# Fitting a minibinder to a redoxin domain

A phenylalanine on a surface loop offers its ring to any binder that approaches this site on a redoxin domain-containing protein. Beyond it lie a short helix and further loops, where aromatic side chains mix with charged ones. The starting design is a 64-residue minibinder that meets this surface with two helices and the loop between them.

Target sequence: MPNQGEKAPSFSLPDTERKQRSLQELLSPKGATILAFYPGAFTGVCTKEMCTFRDSLTQLGNINAKVVGISVNDPFSNKAFAEKNSINFPLLSDYNRDVVKQYNIALNDFAGLKGYTAAKRSVFILDSRGNVIYRWVSDDPGKEPNYDEVRKAAEKTSPVQTAAH

Starting binder: GVPRSELEMYKRVIRESVAYERELGRPEPGAETRPQTLIIVASNGISPEQAAELFSLLAELRAQ

The two are predicted to dock like this:
């Protein structure tokens, strides 16, 4: 439950090299930080989403935006997923489901698998201070975010953002 | 089916996932499905024969 206008809950999660990454260190100092939660590595929609963010990295970098992917997969699954798909932004492991619960995006019984909790597909965009400036959460694991909407929201906190653009 | 090199990647992921689960414990003790099963059934392009090979590996690892 971080709503727009609220400070995003802090976390520390391992990346694909099992290095603990804090929300604070991941925040873009000059622009937006995009937290993209997804139900699981290697599934088709999750692959399409992560590859779409990968393909947008130059455009997002031009507005000082960073992308971080988060799922409940272990770090080794995340590493293989990133290598297979050439994902070059951090993929973090919420293996214990602590962050998914803090953000109120738990998806119970994912894919009909009783007792298996995953992350709902969602996008939280944070300003440089960690405040939520955009929130999209889907109860449908097959629904992709609106990538144009995400980019436009991320532009609002960039130093190069002006009304003339 | 997937190429042999990709199948070997999935075998490595399964071994590492099982080891991680042993190190940290099960994140959802009441769940009937473990993460390695989901990796096998959700992965794109795996043939039934390749899936059987991965499930056989998983059974062997869990018997240890």
């Amino acid at each position: 439950m971080p709503n727009q206008g609220e400070k995003a809950p802090s976390f520390s999660l391992p990346d694909t090299e099992r290095k603990q990454r804090s929300l604070q260190e991941l925040l873009s100092p000059k622009g937006a930080t995009i937290l993209a939660f997804y139900p699981g590595a290697f599934t088709g929609v999750c692959t399409k989403e992560m590859c779409t963010f990968r393909d947008s990295l130059t455009q997002l970098g031009n507005i000082n935006a960073k992308v971080v992917g988060i799922s409940v997969n272990d770090p080794f699954s995340n590493k293989a997923f990133a290598e297979k798909n050439s994902i070059n932004f951090p993929l973090l492991s919420d293996y214990n489901r602590d962050v998914v619960k803090q953000y109120n995006i738990a998806l119970n019984d994912f894919a009909g698998l009783k007792g298996y909790t995953a992350a709902k597909r969602s996008v939280f965009i944070l300003d440089s201070r960690g405040n939520v400036i955009y929130r999209w959460v889907s109860d449908d694991p097959g629904k992709e975010p609106n990538y144009d909407e995400v980019r436009k929201a991320a532009e609002k906190t960039s130093p190069v953002q002006t009304a003339a653009h | 089916g997937v190429p042999r090199s990709e199948l070997e990647m999935y075998k490595r992921v399964i071994r590492e996932s099982v080891a991680y689960e042993r190190e940290l414990g099960r994140p959802e003790p009441g769940a009937e499905t473990r993460p390695q099963t989901l990796i096998i059934v959700a992965s794109n392009g795996i043939s039934p024969e390749q899936a059987a090979e991965l499930f056989s590996l998983l059974a062997e690892l869990r018997a240890q």

All structures and outcomes here are computed, from predicted complexes assessed at their interface, and none is measured. Each design makes one mutation in the binder and is compared with the best design so far.

## 1. M9I

Binder M9, in the first helix, lies against target F42, A80 and K84. Changing it to isoleucine is predicted to be strongly deleterious, and methionine stays. I9 only grazes A80, and the contact between binder Y20 and target R18 also disappears. A shorter, β-branched side chain probably cannot span this patch as flexible methionine does.

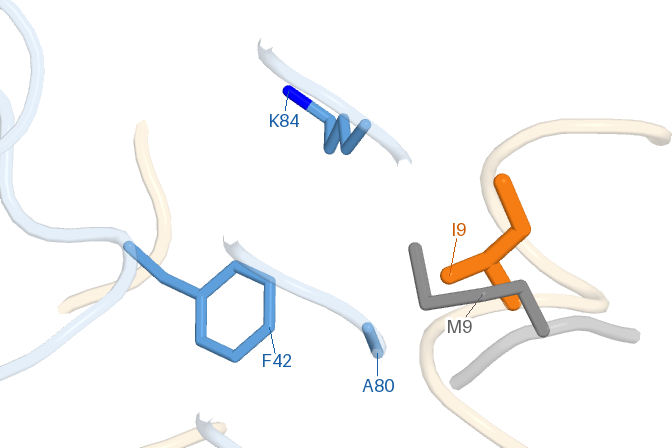
M9I beside target F42, A80 and K84, with the old side chain in gray, the new one in orange and target residues in blue. Throughout, dashed lines are the polar contacts of just the one model drawn; the discussion ignores those that don't recur across predictions.

## 2. P27N

In the connecting loop, binder P27 rests on target Y95 and R97. With asparagine here the design scores about the same, so proline is retained. N27 has no lasting target contact, and several nearby interactions lapse. However, binder R26 now leans on target Y95 and hydrogen-bonds to N96, which may offset the losses.

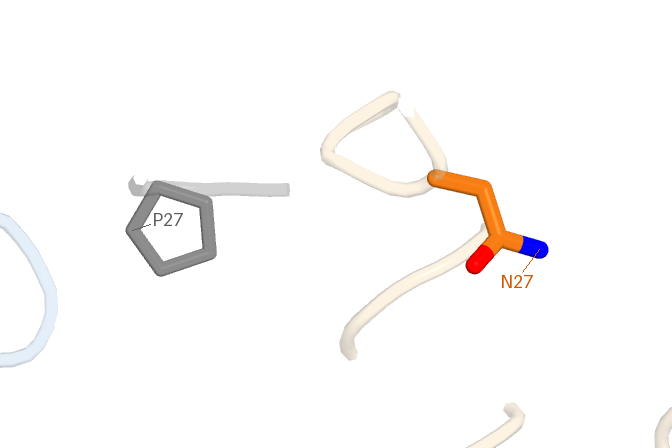
P27N with the old binder overlaid on the new pose, and no target residue near enough to draw.

## 3. T33W

Binder T33, in the second helix, touches target L113. Replacing it with tryptophan is predicted to be neutral and is not carried forward. The indole finds no steady partner. Binder L38 leaves target F110 and Y116, while binder P35 reaches Y116 and binder I40 reaches target F42. The helix seems to trade one set of contacts for another.

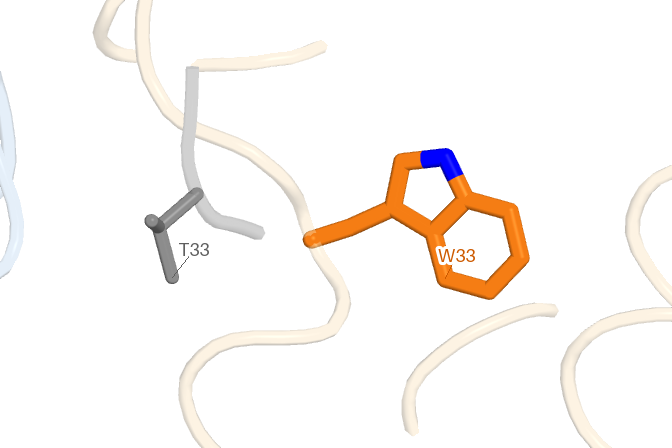
T33W with the old binder overlaid on the new pose, and no target residue within drawing range.

## 4. E16V

This mutation puts valine in place of binder E16, which lies against target F76. The modelled interaction gets much weaker, and the mutation is dropped. The binder adopts a different pose, with V16 against target F110, L113 and Y116. A hydrophobic residue here may encourage a competing, poorer arrangement, and valine also suits a helix less well than glutamate.

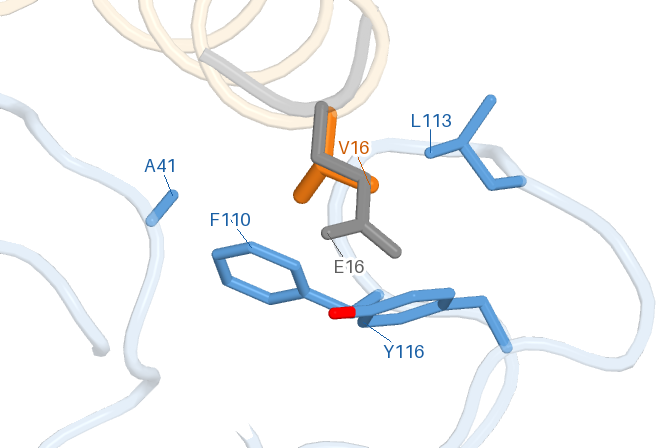
E16V with the old binder overlaid on the new pose, showing target A41, F110, L113 and Y116.

## 5. Y20W

Binder Y20 nestles among target R18, D74, P75, F76 and Y95. Enlarging it to tryptophan is predicted to destabilize the complex greatly, so tyrosine remains. W20 keeps most of these neighbours but loses R18. The salt bridge from binder E23 to R18 breaks too, and binder P27 leaves target Y95 and R97. The larger ring appears to fit only by disturbing its surroundings.

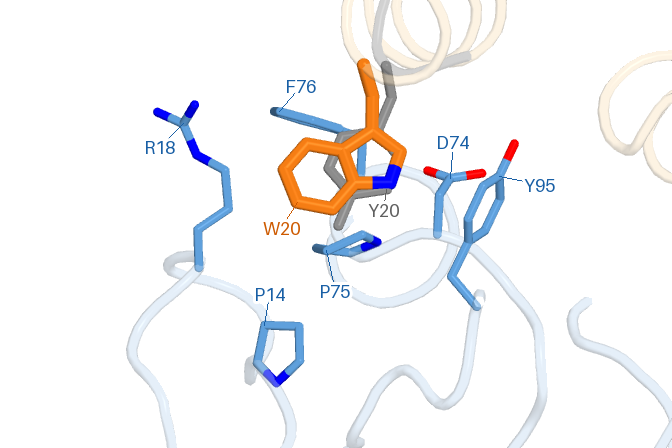
Y20W among target P14, R18, D74, P75, F76 and Y95.

## 6. E32R

Binder E32 forms a main-chain hydrogen bond with the backbone of target K114. Reversing its charge with arginine is predicted to be beneficial, and this becomes the best design so far.

R32 itself only brushes K114. The gains fall to other binder residues: T33 hydrogen-bonds to the K114 backbone and touches target Y116, and V41 meets target L113. The effect therefore looks indirect, perhaps a reseating of the second helix against this loop.

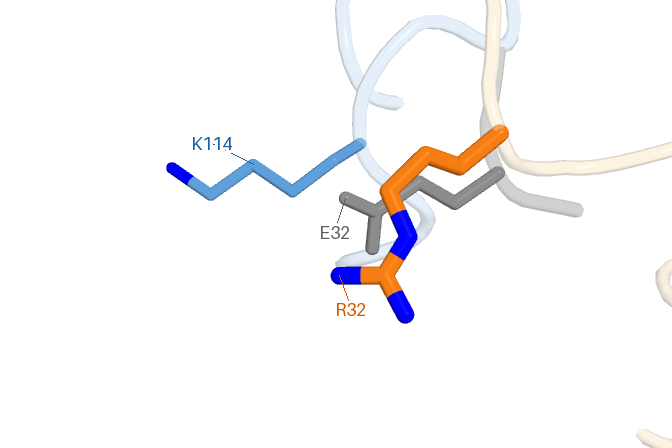
E32R next to target K114.

## 7. E28S

In the best design so far, binder E28 makes a salt bridge with target R97 and hydrogen-bonds to both the side chain and backbone of target T117. Shortening it to serine leaves the modelled interaction essentially unchanged, and glutamate is kept. S28 gives up those bonds and just skims target N96. Exposed polar pairs compete with water, which may explain why they appear to be worth so little here.

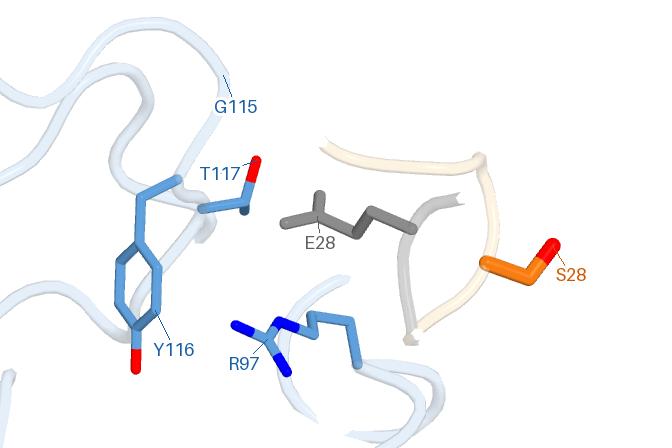
E28S with target R97, G115, Y116 and T117.

## 8. S17D

The hydroxyl of binder S17 hydrogen-bonds to target D74. An aspartate in its place scores far below the best design so far and is discarded. The prediction no longer settles on a reliable pose, so new contacts cannot be read from it. Plausibly, the mutation removes a small hydrogen-bond donor and forces two negative charges together.

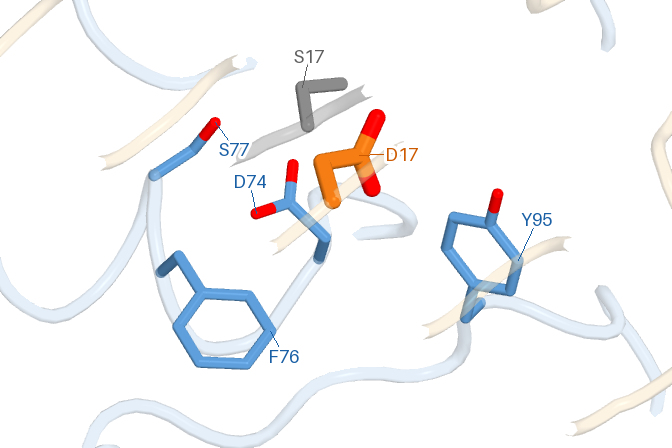
S17D near target D74, F76, S77 and Y95.

## 9. Y20L

Leucine now replaces binder Y20, the ring enclosed by target R18, D74, P75, F76 and Y95. The change is predicted to be severely deleterious and is set aside. The binder's placement becomes too uncertain to interpret. Since tryptophan also fares badly, the pocket seems to call for tyrosine's particular size and flat shape, beyond hydrophobicity alone.

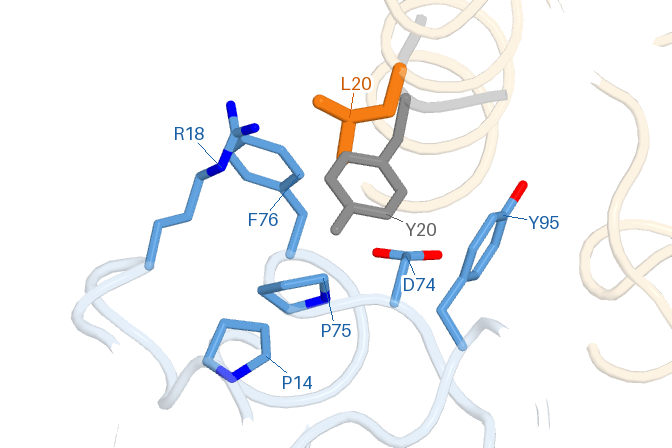
Y20L overlaid on the earlier design's pose, with target P14, R18, D74, P75, F76 and Y95.

## 10. S43D

At the end of the second helix, binder S43 makes only glancing contact with target F42. With aspartate here the modelled interaction gets stronger, giving a new best design so far that carries E32R and S43D.

D43 lies against target T43 and hydrogen-bonds to the backbone of G44. A carboxylate is a good acceptor for a backbone NH, and this bond may anchor the helix end. The pose also shifts. Binder S17 gains a hydrogen bond to target S77, binder R26 gains one to target N96, and binder P35 meets target Y116, while binder P27 leaves target Y95 and R97. The benefit may be spread across this rearrangement.

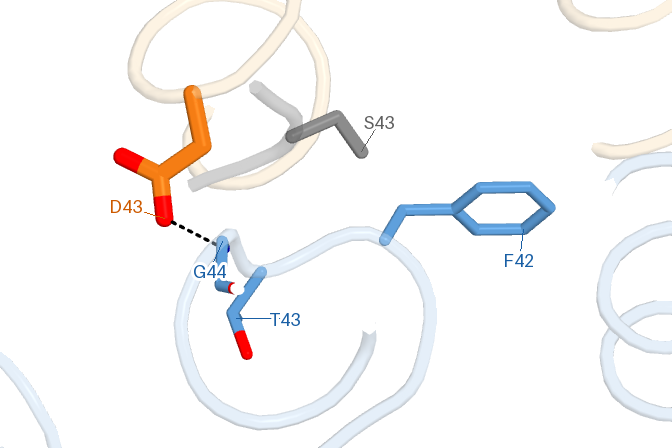
S43D alongside target F42, T43 and G44.

## 11. R12V

Binder R12 sits at the rim, in slight contact with target A80 and E83. Valine at this position is predicted to destabilize the complex substantially, so arginine stays. V12 makes no consistent contact, binder E6 leaves target K84, and binder Y20 leaves target R18. The contacts of R12 hardly explain so large an effect. Lost attraction to E83 or a less stable helix could contribute.

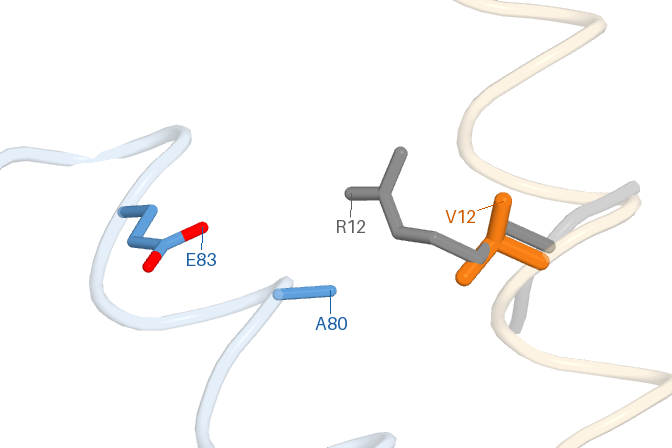
R12V opposite target A80 and E83.

## 12. I40S

Binder I40 presses against the ring of target F42. The serine variant scores well below the best design so far and goes no further. S40 scarcely reaches target F42 and T43. Elsewhere on the helix, binder P35, Q36 and I39 lose their contacts with target Y116, S77 and F110, respectively. Hydrophobic bulk against F42 probably holds this whole helix in position.

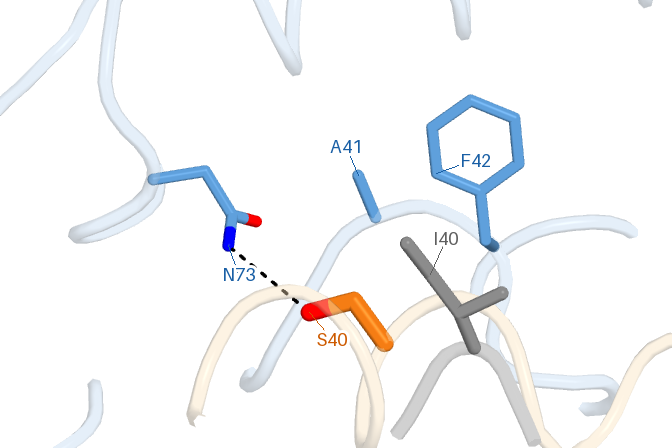
I40S with the old binder overlaid on the new pose, showing target A41, F42 and N73.

## 13. Y10W

Binder Y10 also leans on target F42, from the first helix. Exchanging it for tryptophan is predicted to be deleterious, and tyrosine is retained. W10 keeps F42 and adds target K84, but binder E6 loses K84 and binder M9 loses target A80. The wider ring seems to win its extra contact at its neighbours' expense.

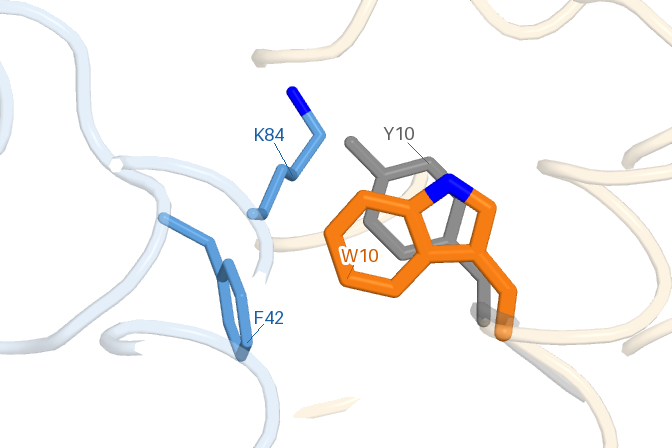
Y10W beside target F42 and K84.

## 14. S17Y

Binder S17, which now hydrogen-bonds to both target D74 and S77, is changed to tyrosine. The modelled interaction becomes far weaker, and serine stays. Y17 forms neither bond and only grazes D74, while binder Y20 loses target R18. Together with the aspartate result, this suggests a tight space that needs a small, uncharged donor close to the helix.

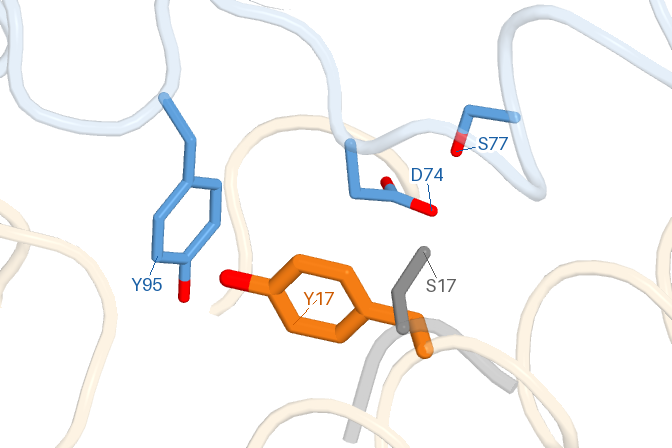
S17Y with target D74, S77 and Y95.

## 15. T33F

Phenylalanine replaces binder T33, which in the best design so far rests on target L113 and K114. This mutation is predicted to be highly deleterious and is not kept. F33 loses L113 and hardly meets K114. Like tryptophan, it finds no useful place for its ring. The contacts do not show why tryptophan is tolerated, though that test precedes E32R and S43D, which may leave the helix less free to adjust.

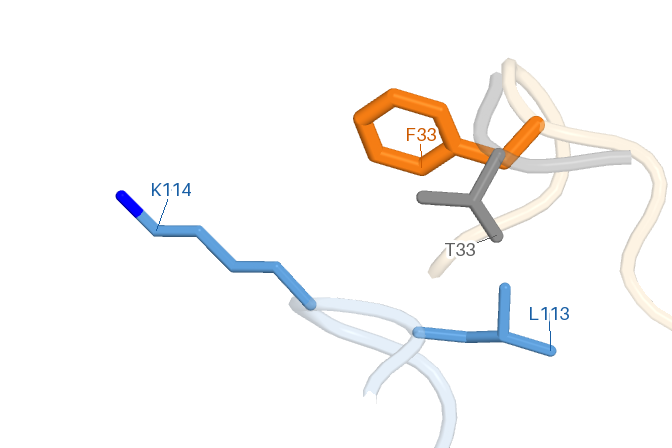
T33F near target L113 and K114.

## 16. P35K

Binder P35 lies within the second helix, against target Y116. Substituting lysine is predicted to stabilize the complex, and P35K joins E32R and S43D in the best design so far.

K35 lies along target L113 and Y116 and hydrogen-bonds to the backbone of K114. Binder R32 gains a hydrogen bond to the target Y95 backbone, and binder R32 and I39 both reach Y116, although binder R26 loses its bond to target N96. Lysine probably suits this spot because its carbon chain can cover nonpolar surface while its amine reaches a carbonyl. Removing proline may also relax the helix.

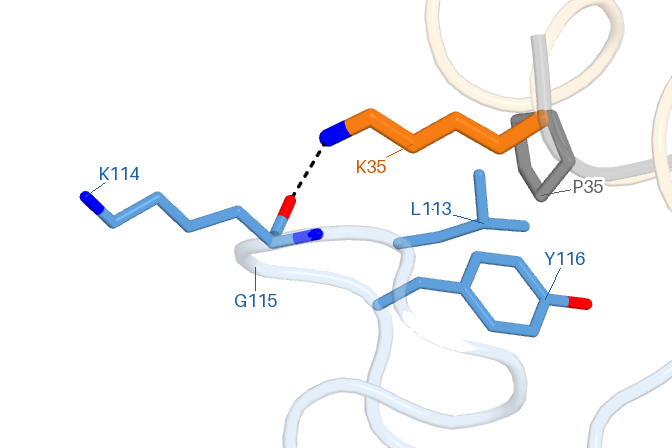
P35K with target L113, K114, G115 and Y116.

## 17. E23D

Binder E23 forms a salt bridge with target R18. Aspartate, with the same charge on a shorter arm, is predicted to be neutral, and glutamate remains. D23 has no persistent target contact, and binder Y20 loses R18 as well. As with binder E28, a peripheral salt bridge seems to contribute little.

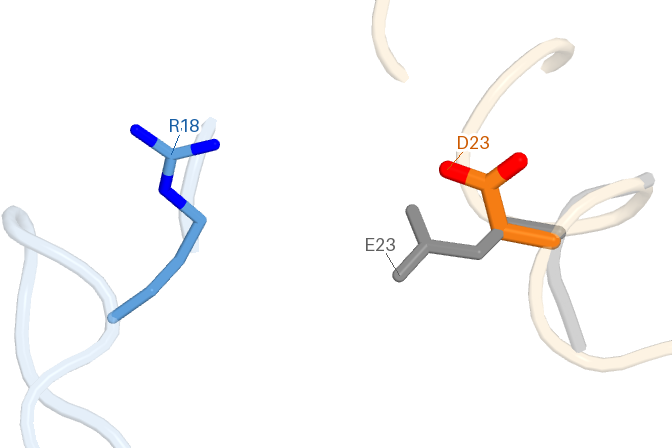
E23D opposite target R18.

## 18. E21W

Binder E21 lightly touches target Y95. A tryptophan here scores far below the best design so far and is rejected. W21 does settle against Y95, but binder R26 leaves that ring and hydrogen-bonds to target N96 instead. Displacing R26 may be costly, though this exchange alone does not account for so large a drop.

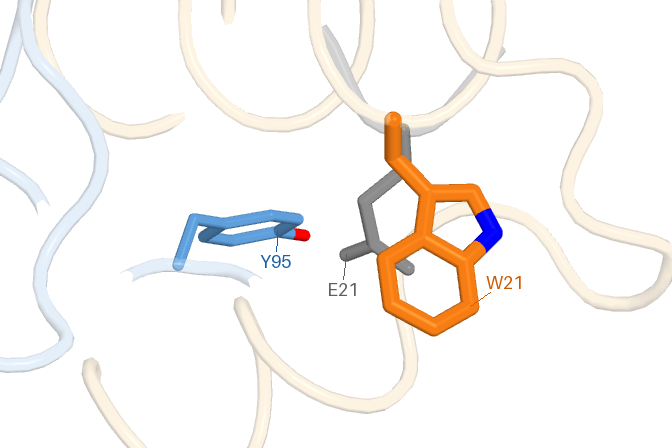
E21W beside target Y95.

## 19. L38F

Binder L38 now makes only marginal contact with target L113. With phenylalanine the design scores about level with the best design so far, so leucine is kept. F38 sits more fully against L113, with no other notable change. The position appears to have room for a ring but little to gain from one.

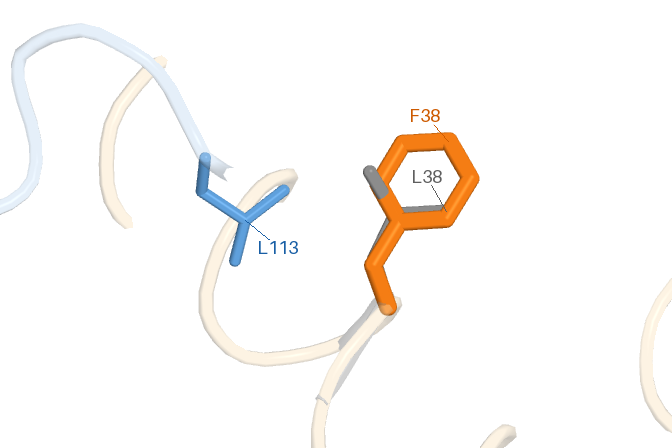
L38F next to target L113.

## What this target wants

The best design overall carries E32R, S43D and P35K. It scores far above the starting design, and its interface is predicted with confidence.

Final binder: GVPRSELEMYKRVIRESVAYERELGRPEPGARTRKQTLIIVADNGISPEQAAELFSLLAELRAQ

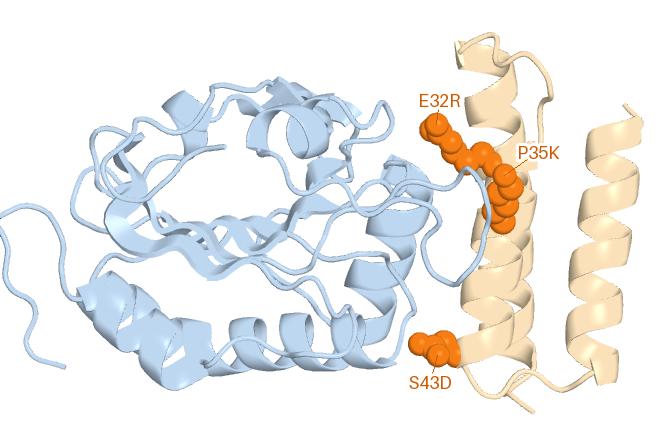
The final complex, with the target in pale blue, the binder in pale orange and side chains that differ from the start as orange spheres.

On the binder's first helix, the predictions favor a close fit. Position 20 prefers tyrosine in the pocket formed by target R18, D74, P75, F76 and Y95, and position 17 prefers a small hydroxyl for target D74 and S77. Target F42 is best covered by the binder's flexible M9, aromatic Y10 and, from the second helix, hydrophobic I40.

On that second helix, the predictions favor polar side chains that reach the target's backbone: aspartate at 43 for G44, lysine at 35 for K114, and arginine at 32 for Y95, despite the like charge of target R97 nearby. Binder K35 and I39 also cover the target's L113 and Y116 patch. The salt bridges from binder positions 23 and 28 appear dispensable, and positions 27 and 38 tolerate the changes tried.

The models argue against β-branched replacements at binder positions 9, 12 and 16, a small polar residue at 40, and negative charge or bulk at 17. They also give no reward for added aromatic bulk, which is neutral at best and often costs neighbouring residues their contacts.